Scientist: The surface this binder covers is a spread of loops and helices, with aromatic rings, prolines and exposed backbone alongside several lysines. It belongs to the 23S ribosomal RNA m(1)G 745 methyltransferase from Ligilactobacillus.

The target sequence is: MKKIDRAKLFIQNNMEIFRCPFCQNKITSLQDNSIVCINGHVINLNKKGTLHLLTHGVRSDYDNKELWNARRTLLQAGLFSPIIEQIIKELPAKKLKIIDVGCGEGTPLINLAKSREKYNDTLIGFDISKDAINLATQNELHPFFCIADLANLPFMDNSIDAIIDIFSPSSYGEFLRVLKNEGKLYKVIPNANYLIELRHLLYGDTGSRKSSYSNDKVLNLFSKHFPNFESKRIRYKFNLTPENFKNLLLMTPLSWGASNEQSEYARQNPLNEITVDVTLLIA

The starting minibinder, 91 residues long, is: SRLERFIKWLRYFLSQVAGMSPVVLALGMIYLAKEYGIDPEDVKDEVESLPGDFDLEEIMEMTEEELEEKLEENDFDINSWIAYNRPELSD

Co-folded model of the target and the binder:
Amino acid sequence: MKKIDRAKLFIQNNMEIFRCPFCQNKITSLQDNSIVCINGHVINLNKKGTLHLLTHGVRSDYDNKELWNARRTLLQAGLFSPIIEQIIKELPAKKLKIIDVGCGEGTPLINLAKSREKYNDTLIGFDISKDAINLATQNELHPFFCIADLANLPFMDNSIDAIIDIFSPSSYGEFLRVLKNEGKLYKVIPNANYLIELRHLLYGDTGSRKSSYSNDKVLNLFSKHFPNFESKRIRYKFNLTPENFKNLLLMTPLSWGASNEQSEYARQNPLNEITVDVTLLIA
Amino acid sequence: SRLERFIKWLRYFLSQVAGMSPVVLALGMIYLAKEYGIDPEDVKDEVESLPGDFDLEEIMEMTEEELEEKLEENDFDINSWIAYNRPELSD
């Protein structure tokens, strides 16, 4: 089955979830390769089976195919596998409507889909990056992937059972709007020791201002919107091959503030393991 | 240069949140500049390129606390973005 035909089937079966990004009203039909809202706005599916659900052009000076390929390689090697496993353990054992906000190249959501295949979940991943979403659509197992902005979620009020937010910015008002009353947010944030070995390699031992980093501001704002939440720490070491270390340098924003000299030093002094230290917030 | 690396971070920020209103984008860009010790005047061209009707001079005069409060009022958690990306900016 072609990607676009699979996407049309997904939309036909799940049309009630989607909201028009232009007028914020419901989608009423799928005509040919297009969805149409009640006010007549038309949005075309592309041949890769995605929707471009933005109201305006996206300015980006960054062509990131190399970055996204590096990230995909690391995620497929298991860099975030324990995080995904913990989220799966926390999800209800029943059919769910799940969105992954800022899904990137899709590996986390695809791995979740494989593990939860028996529940026949409705799975939607979105990111603002066209390059990321193009990679995400290359898999046989098909969460629906689209290009959208977290500030204007293309989903109806009270329509989503679970929001997964792994290292993505948050719009808590939009999250609360789209979540069902019993729906939950699964938000992952890094702790102070996240990638600490790489930070030391690039910026020196404790010379970085971020060696004292705290999640207090994130938790303060999160708790204003979700006063009753659970938290779970997930901490592990991930073994790095030389190729995976090279990909880590390419894919992590942490390295982008380093001088050319610091980046070259890191390339010449590869790490063979890295710390992943995160907190999962469930609300 | 330090400014060039900061501009790269700023464009990455924009690439992640481009659907937010222009005033939120402007608030976020100026907040990041002040947080990392970059003169807001040095990033003025990037902020002025945003569409929409906002008072850039007013935003540039705000303190970091005022900017953070305005971002929260507009339903944007900039501290989550900072936590994930951990923007370090060496001299």

What is our evidence on its variants?

Colleague: Every structure and binding outcome here comes from computation, with nothing measured in an experiment. Each design is compared with the template, the best design so far, to which its edit is applied.

Scientist: The binder's loop residue R86 rests against target Y213, close to the like charge of target R199. What happens to binding in the R86W variant?

Colleague: It likely stays put, so the template is unchanged. The tryptophan lies against both target residues, but binder S90 loses contact with target Y203 and a hydrogen bond to target G257. Those losses may offset any relief from charge repulsion.

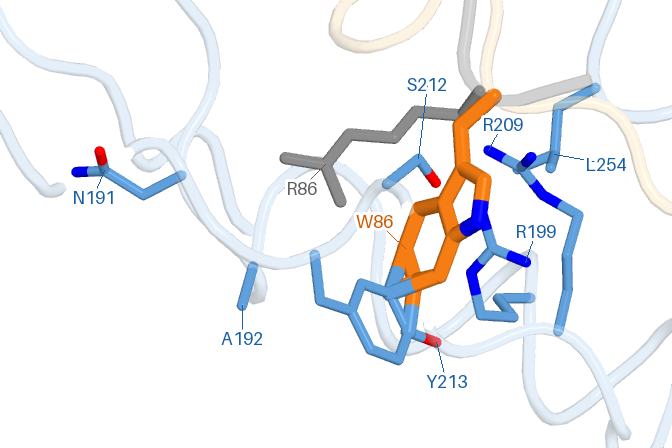
R86W near target R199 and Y213, with the old side chain gray, the new one orange and target residues blue. In every panel, a dashed line is a polar contact in that particular model; the discussion ignores those that don't recur across predictions.

Scientist: N79, in the binder's sixth helix, touches target K217. True or false: the N79H variant would outperform the template in binding the target.

Colleague: True, it is predicted to outperform it, and it becomes the template. Histidine keeps that contact and reaches target V218, while binder D77 settles against target S170. The ring probably covers this patch more fully than the smaller amide.

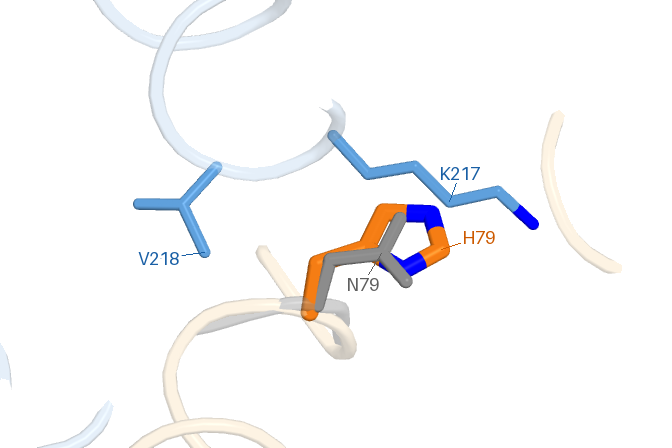
N79H with target K217 and V218.

Scientist: In the same helix, Y84 sits against target F167. Should I prioritize Y84L when choosing which binders to make?

Colleague: No, deprioritize it; predicted binding falls, and tyrosine stays. Leucine still meets target F167 and adds target P190 and Y194, yet touching more neighbours does not help. A flat aromatic ring may fit here better than a branched side chain.

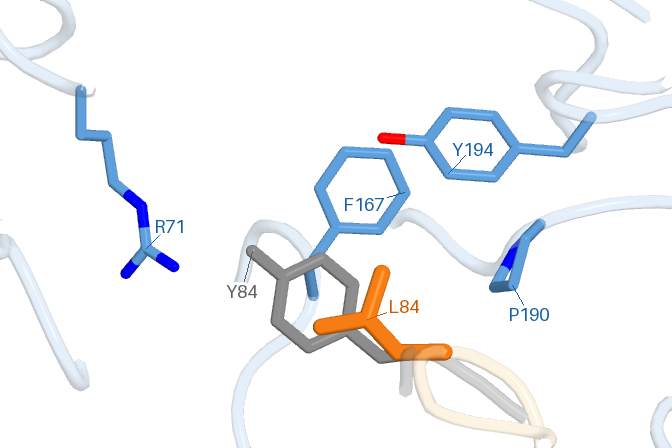
Y84L with target F167, P190 and Y194.

Scientist: Return to binder R86, beside target Y213 and R199, and imagine a design that differs from the template only by R86P. How would its affinity compare?

Colleague: Lower affinity is expected, so the edit is dropped. Proline keeps the Y213 contact, while binder S49 loses its hydrogen bond to target R59. Since tryptophan is tolerated here, the likelier problem is proline's constraint on the loop backbone, rather than the missing arginine.

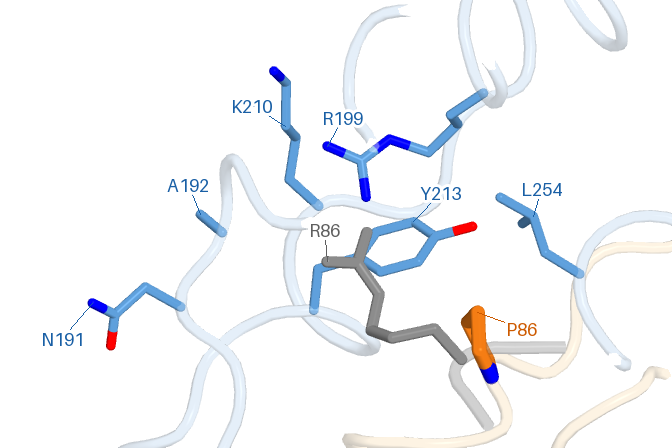
R86P with target R199, Y213 and L254.

Scientist: A83, in the binder's sixth helix, nestles against target P190 and Y213. What's the verdict on A83I?

Colleague: Neutral. Modelled binding is about the same, and alanine stays. Isoleucine touches target I189, P190, N215 and V218 but gives up Y213. The site seems to accommodate a larger nonpolar group without rewarding it.

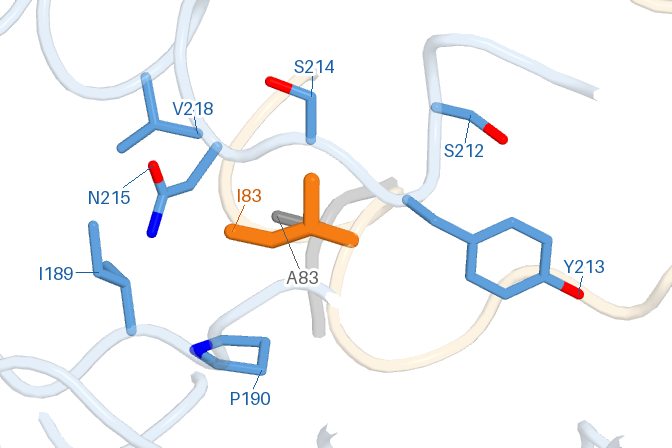
A83I with target I189, P190, Y213, N215 and V218.

Scientist: The binder's loop residue A18 only grazes target H56, V58 and I128. What happens to binding with A18M?

Colleague: It likely holds steady, and the template stands. Methionine reaches target V58 and Y62, and its backbone hydrogen-bonds to target H56, while binder D75 loses some contact with target G173. The cost of ordering a flexible side chain may cancel the gain.

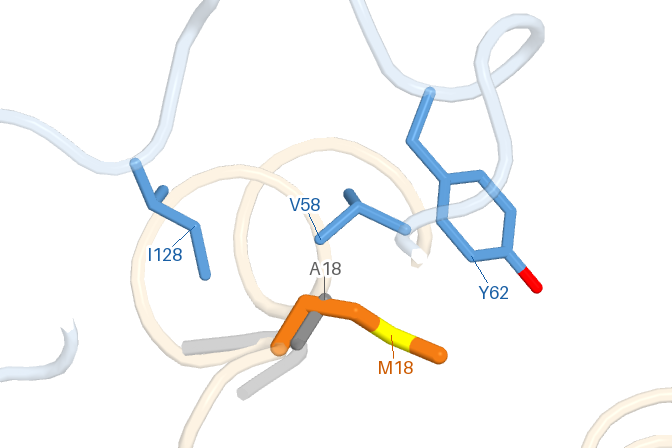
A18M with target V58, Y62 and I128.

Scientist: R11, in the binder's first helix, leans on target Y62. True or false: R11K would bind better than the template.

Colleague: False, the two are predicted to tie, so arginine stays. Lysine leans on the same ring, suggesting that either long, positively charged side chain can serve.

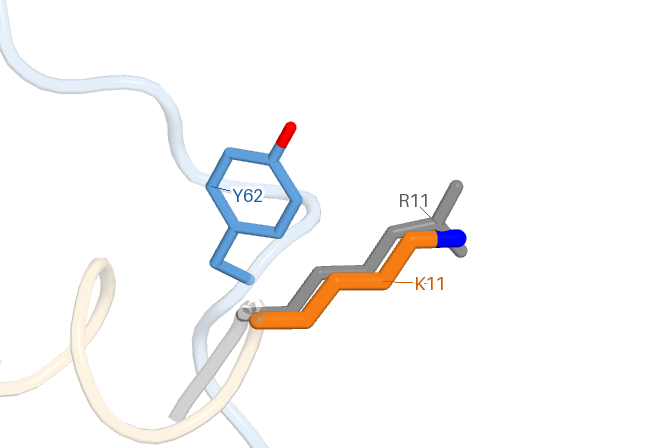
R11K with target Y62.

Scientist: R2, near the start of that helix, has no lasting contact with the target. Should I prioritize R2K?

Colleague: There is no particular reason to; computed binding is essentially unchanged, and the edit is left out. Lysine finds no steady partner either, which fits a charge-preserving swap outside the contact surface.

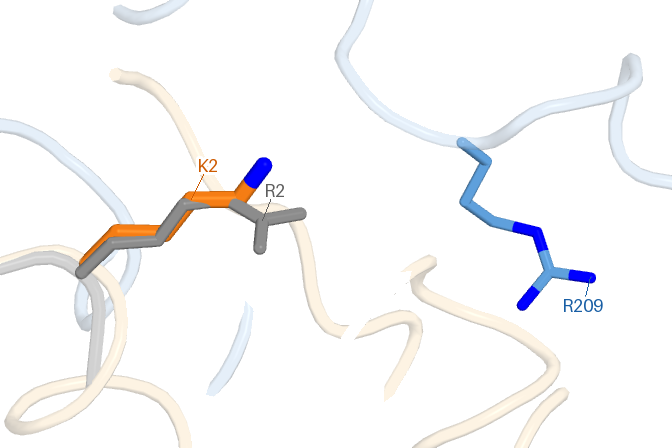
R2K with target R209.

Scientist: Imagine changing only binder A83, the small residue against target P190 and Y213, this time by A83D. How would affinity compare?

Colleague: Predicted affinity is far lower than the template's, so alanine remains. Aspartate merely brushes target P190, S214, N215 and V218. Hydrogen bonds around binder D75 rearrange, and binder E72 loses contact with target L221. Because the bulkier isoleucine is tolerated, size is an unlikely cause. More probably, a carboxylate pays heavily for shedding water in this partly nonpolar site, with no positive partner to compensate.

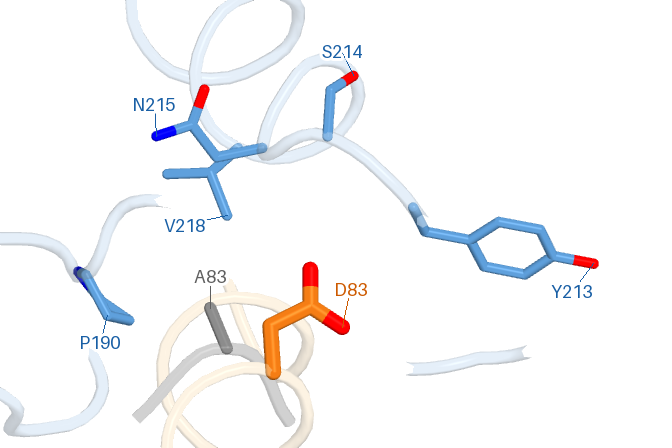
A83D with target P190, Y213, S214, N215 and V218.

Scientist: M20, in a binder loop, touches target A151 and hydrogen-bonds through its backbone to target D149. What's the verdict on M20Y?

Colleague: Favourable: predicted binding improves, and this design, which also carries N79H, becomes the template. Tyrosine keeps the A151 contact and gains a hydrogen bond to target S171, though the bond to D149 goes. A rigid ring with a polar tip plausibly suits a spot where nonpolar surface adjoins a serine.

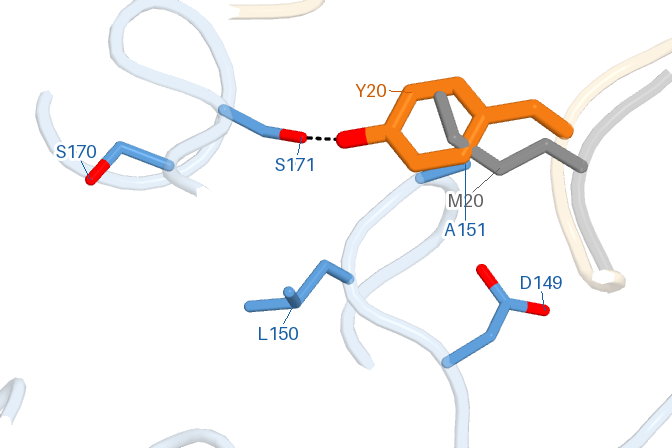
M20Y with target D149, A151 and S171.

Scientist: E68, in the binder's fifth helix, forms a salt bridge with target K217. What happens to binding in the E68R variant?

Colleague: It likely goes down, so glutamate is kept. The salt bridge disappears, and arginine brings its positive charge near target K224. Binder H79 also loses contact with target V218, as does binder D77 with target S170. Trading attraction for repulsion beside these lysines is the probable cause.

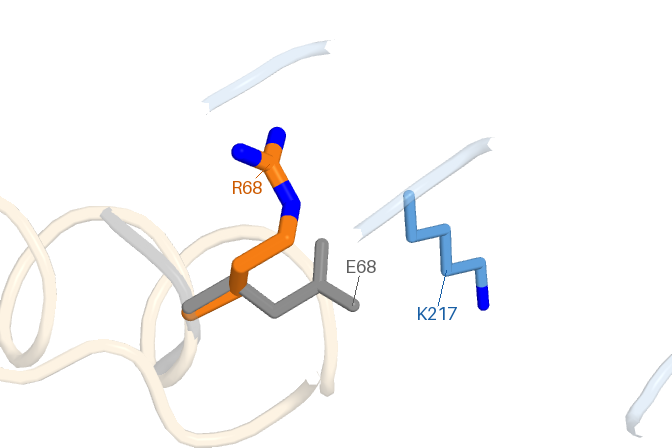
E68R with target K217.

Scientist: In the template that now includes M20Y, binder R11 still rests on target Y62. True or false: R11K would outperform this template.

Colleague: False, the prediction is again a tie, and the edit is not carried forward. Lysine preserves the Y62 contact, so the two residues appear interchangeable in both backgrounds.

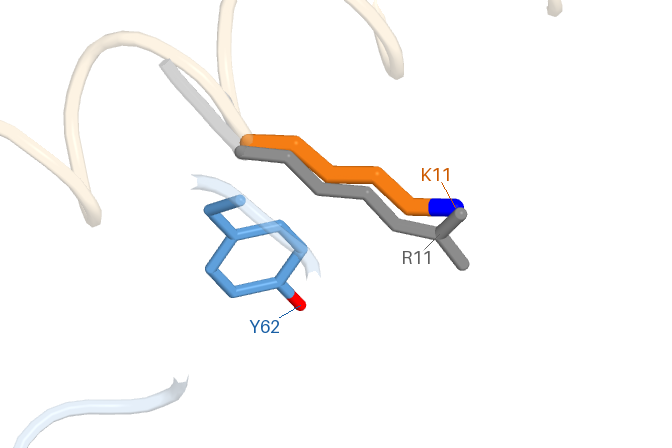
R11K beside target Y62.

Scientist: P87, in the loop after the binder's sixth helix, makes no consistent target contact. Should I prioritize P87I?

Colleague: Yes, prioritize it; binding is expected to rise, and this becomes the template. Isoleucine reaches target P253. Binder W81, Y84 and E88 gain contacts with target P169, Y194 and Y213, respectively, although binder K8 and Y12 lose theirs with target W256 and P253. The new hydrophobic contact, a less constrained backbone, or both may help this stretch settle onto the target.

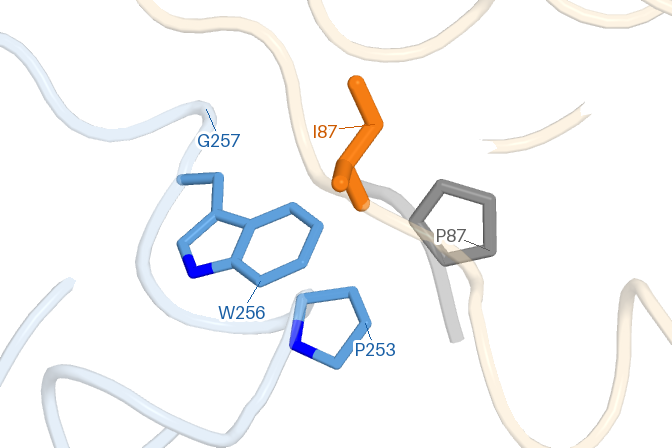
P87I with target P253, W256 and G257.

Scientist: S15, in the binder's first helix, lies against target Y62. If a design differs from the template only by S15A, how would its affinity compare?

Colleague: Comparable affinity is predicted, so serine stays. Alanine touches the same ring, which suggests that the serine hydroxyl contributes little.

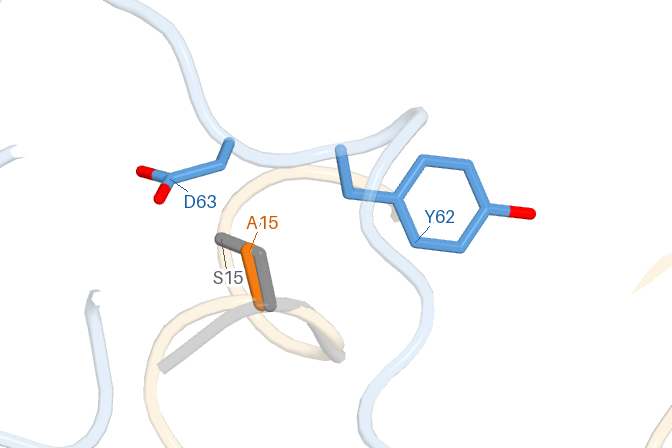
S15A with target Y62 and D63.

Scientist: Binder R86 now hydrogen-bonds to the backbone of target S212 as well as touching target Y213. What's the verdict on R86I?

Colleague: Neutral, with little change in computed binding, and the template holds. Isoleucine contacts both residues and forms a backbone-to-backbone hydrogen bond with target L254. Next door, binder I87 shifts from target P253 to W256 and G257. The loop seems to exchange one workable arrangement for another.

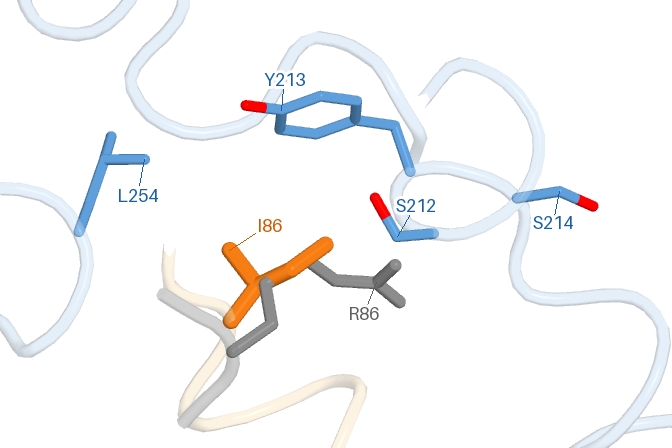
R86I with target S212, Y213 and L254.

Scientist: E88, in that same binder loop, lies against target Y203 and Y213 and hydrogen-bonds to the latter. What happens to binding with E88K?

Colleague: It likely stays put, and glutamate remains. Lysine touches target Y203 and T206, with a hydrogen bond from its backbone to Y203. This charge reversal is probably tolerated because, unlike E68R, it breaks no salt bridge and the partners are uncharged.

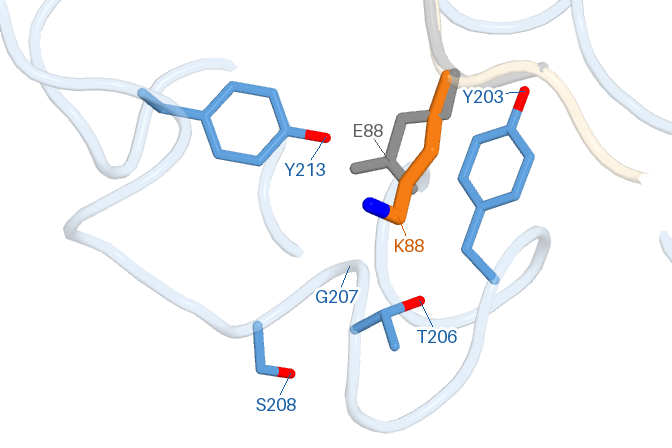
E88K with target Y203, T206 and Y213.

Scientist: Which design ranks highest overall?

Colleague: The one carrying N79H, M20Y and P87I. It is predicted to bind far better than the start, and its interface is modelled with confidence.

Its sequence is: SRLERFIKWLRYFLSQVAGYSPVVLALGMIYLAKEYGIDPEDVKDEVESLPGDFDLEEIMEMTEEELEEKLEENDFDIHSWIAYNRIELSD

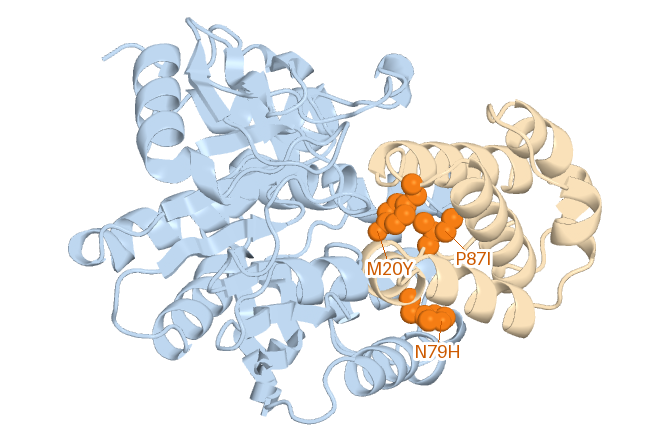
The whole final complex, with the target pale blue, the binder pale orange and the side chains that differ from the start as orange spheres.

Scientist: So what does this target want from a binder?

Colleague: The predictions favor a histidine ring at binder position 79 against target K217 and V218, a tyrosine at 20 that spans target A151 and S171, and a hydrophobic isoleucine at 87 on target P253. They also favor keeping an aromatic residue at binder position 84 beside target F167, an acid at 68 facing target K217, and a nonpolar residue at 83, where alanine suffices.

In the modelled interface, binder D75 and D77 hydrogen-bond along target S170 to E174, binder E72 pairs with target K224, and binder R5 and S90 hold the backbone of target G257, though no edit tests these positions. Binder positions 2, 11, 15, 18 and 88 accept the substitutions tried without benefit, as 86 does with tryptophan or isoleucine, so extra contact alone is a poor guide. The predictions argue against leucine at 84, proline at 86, a positive charge at 68 and, most strongly, aspartate at 83.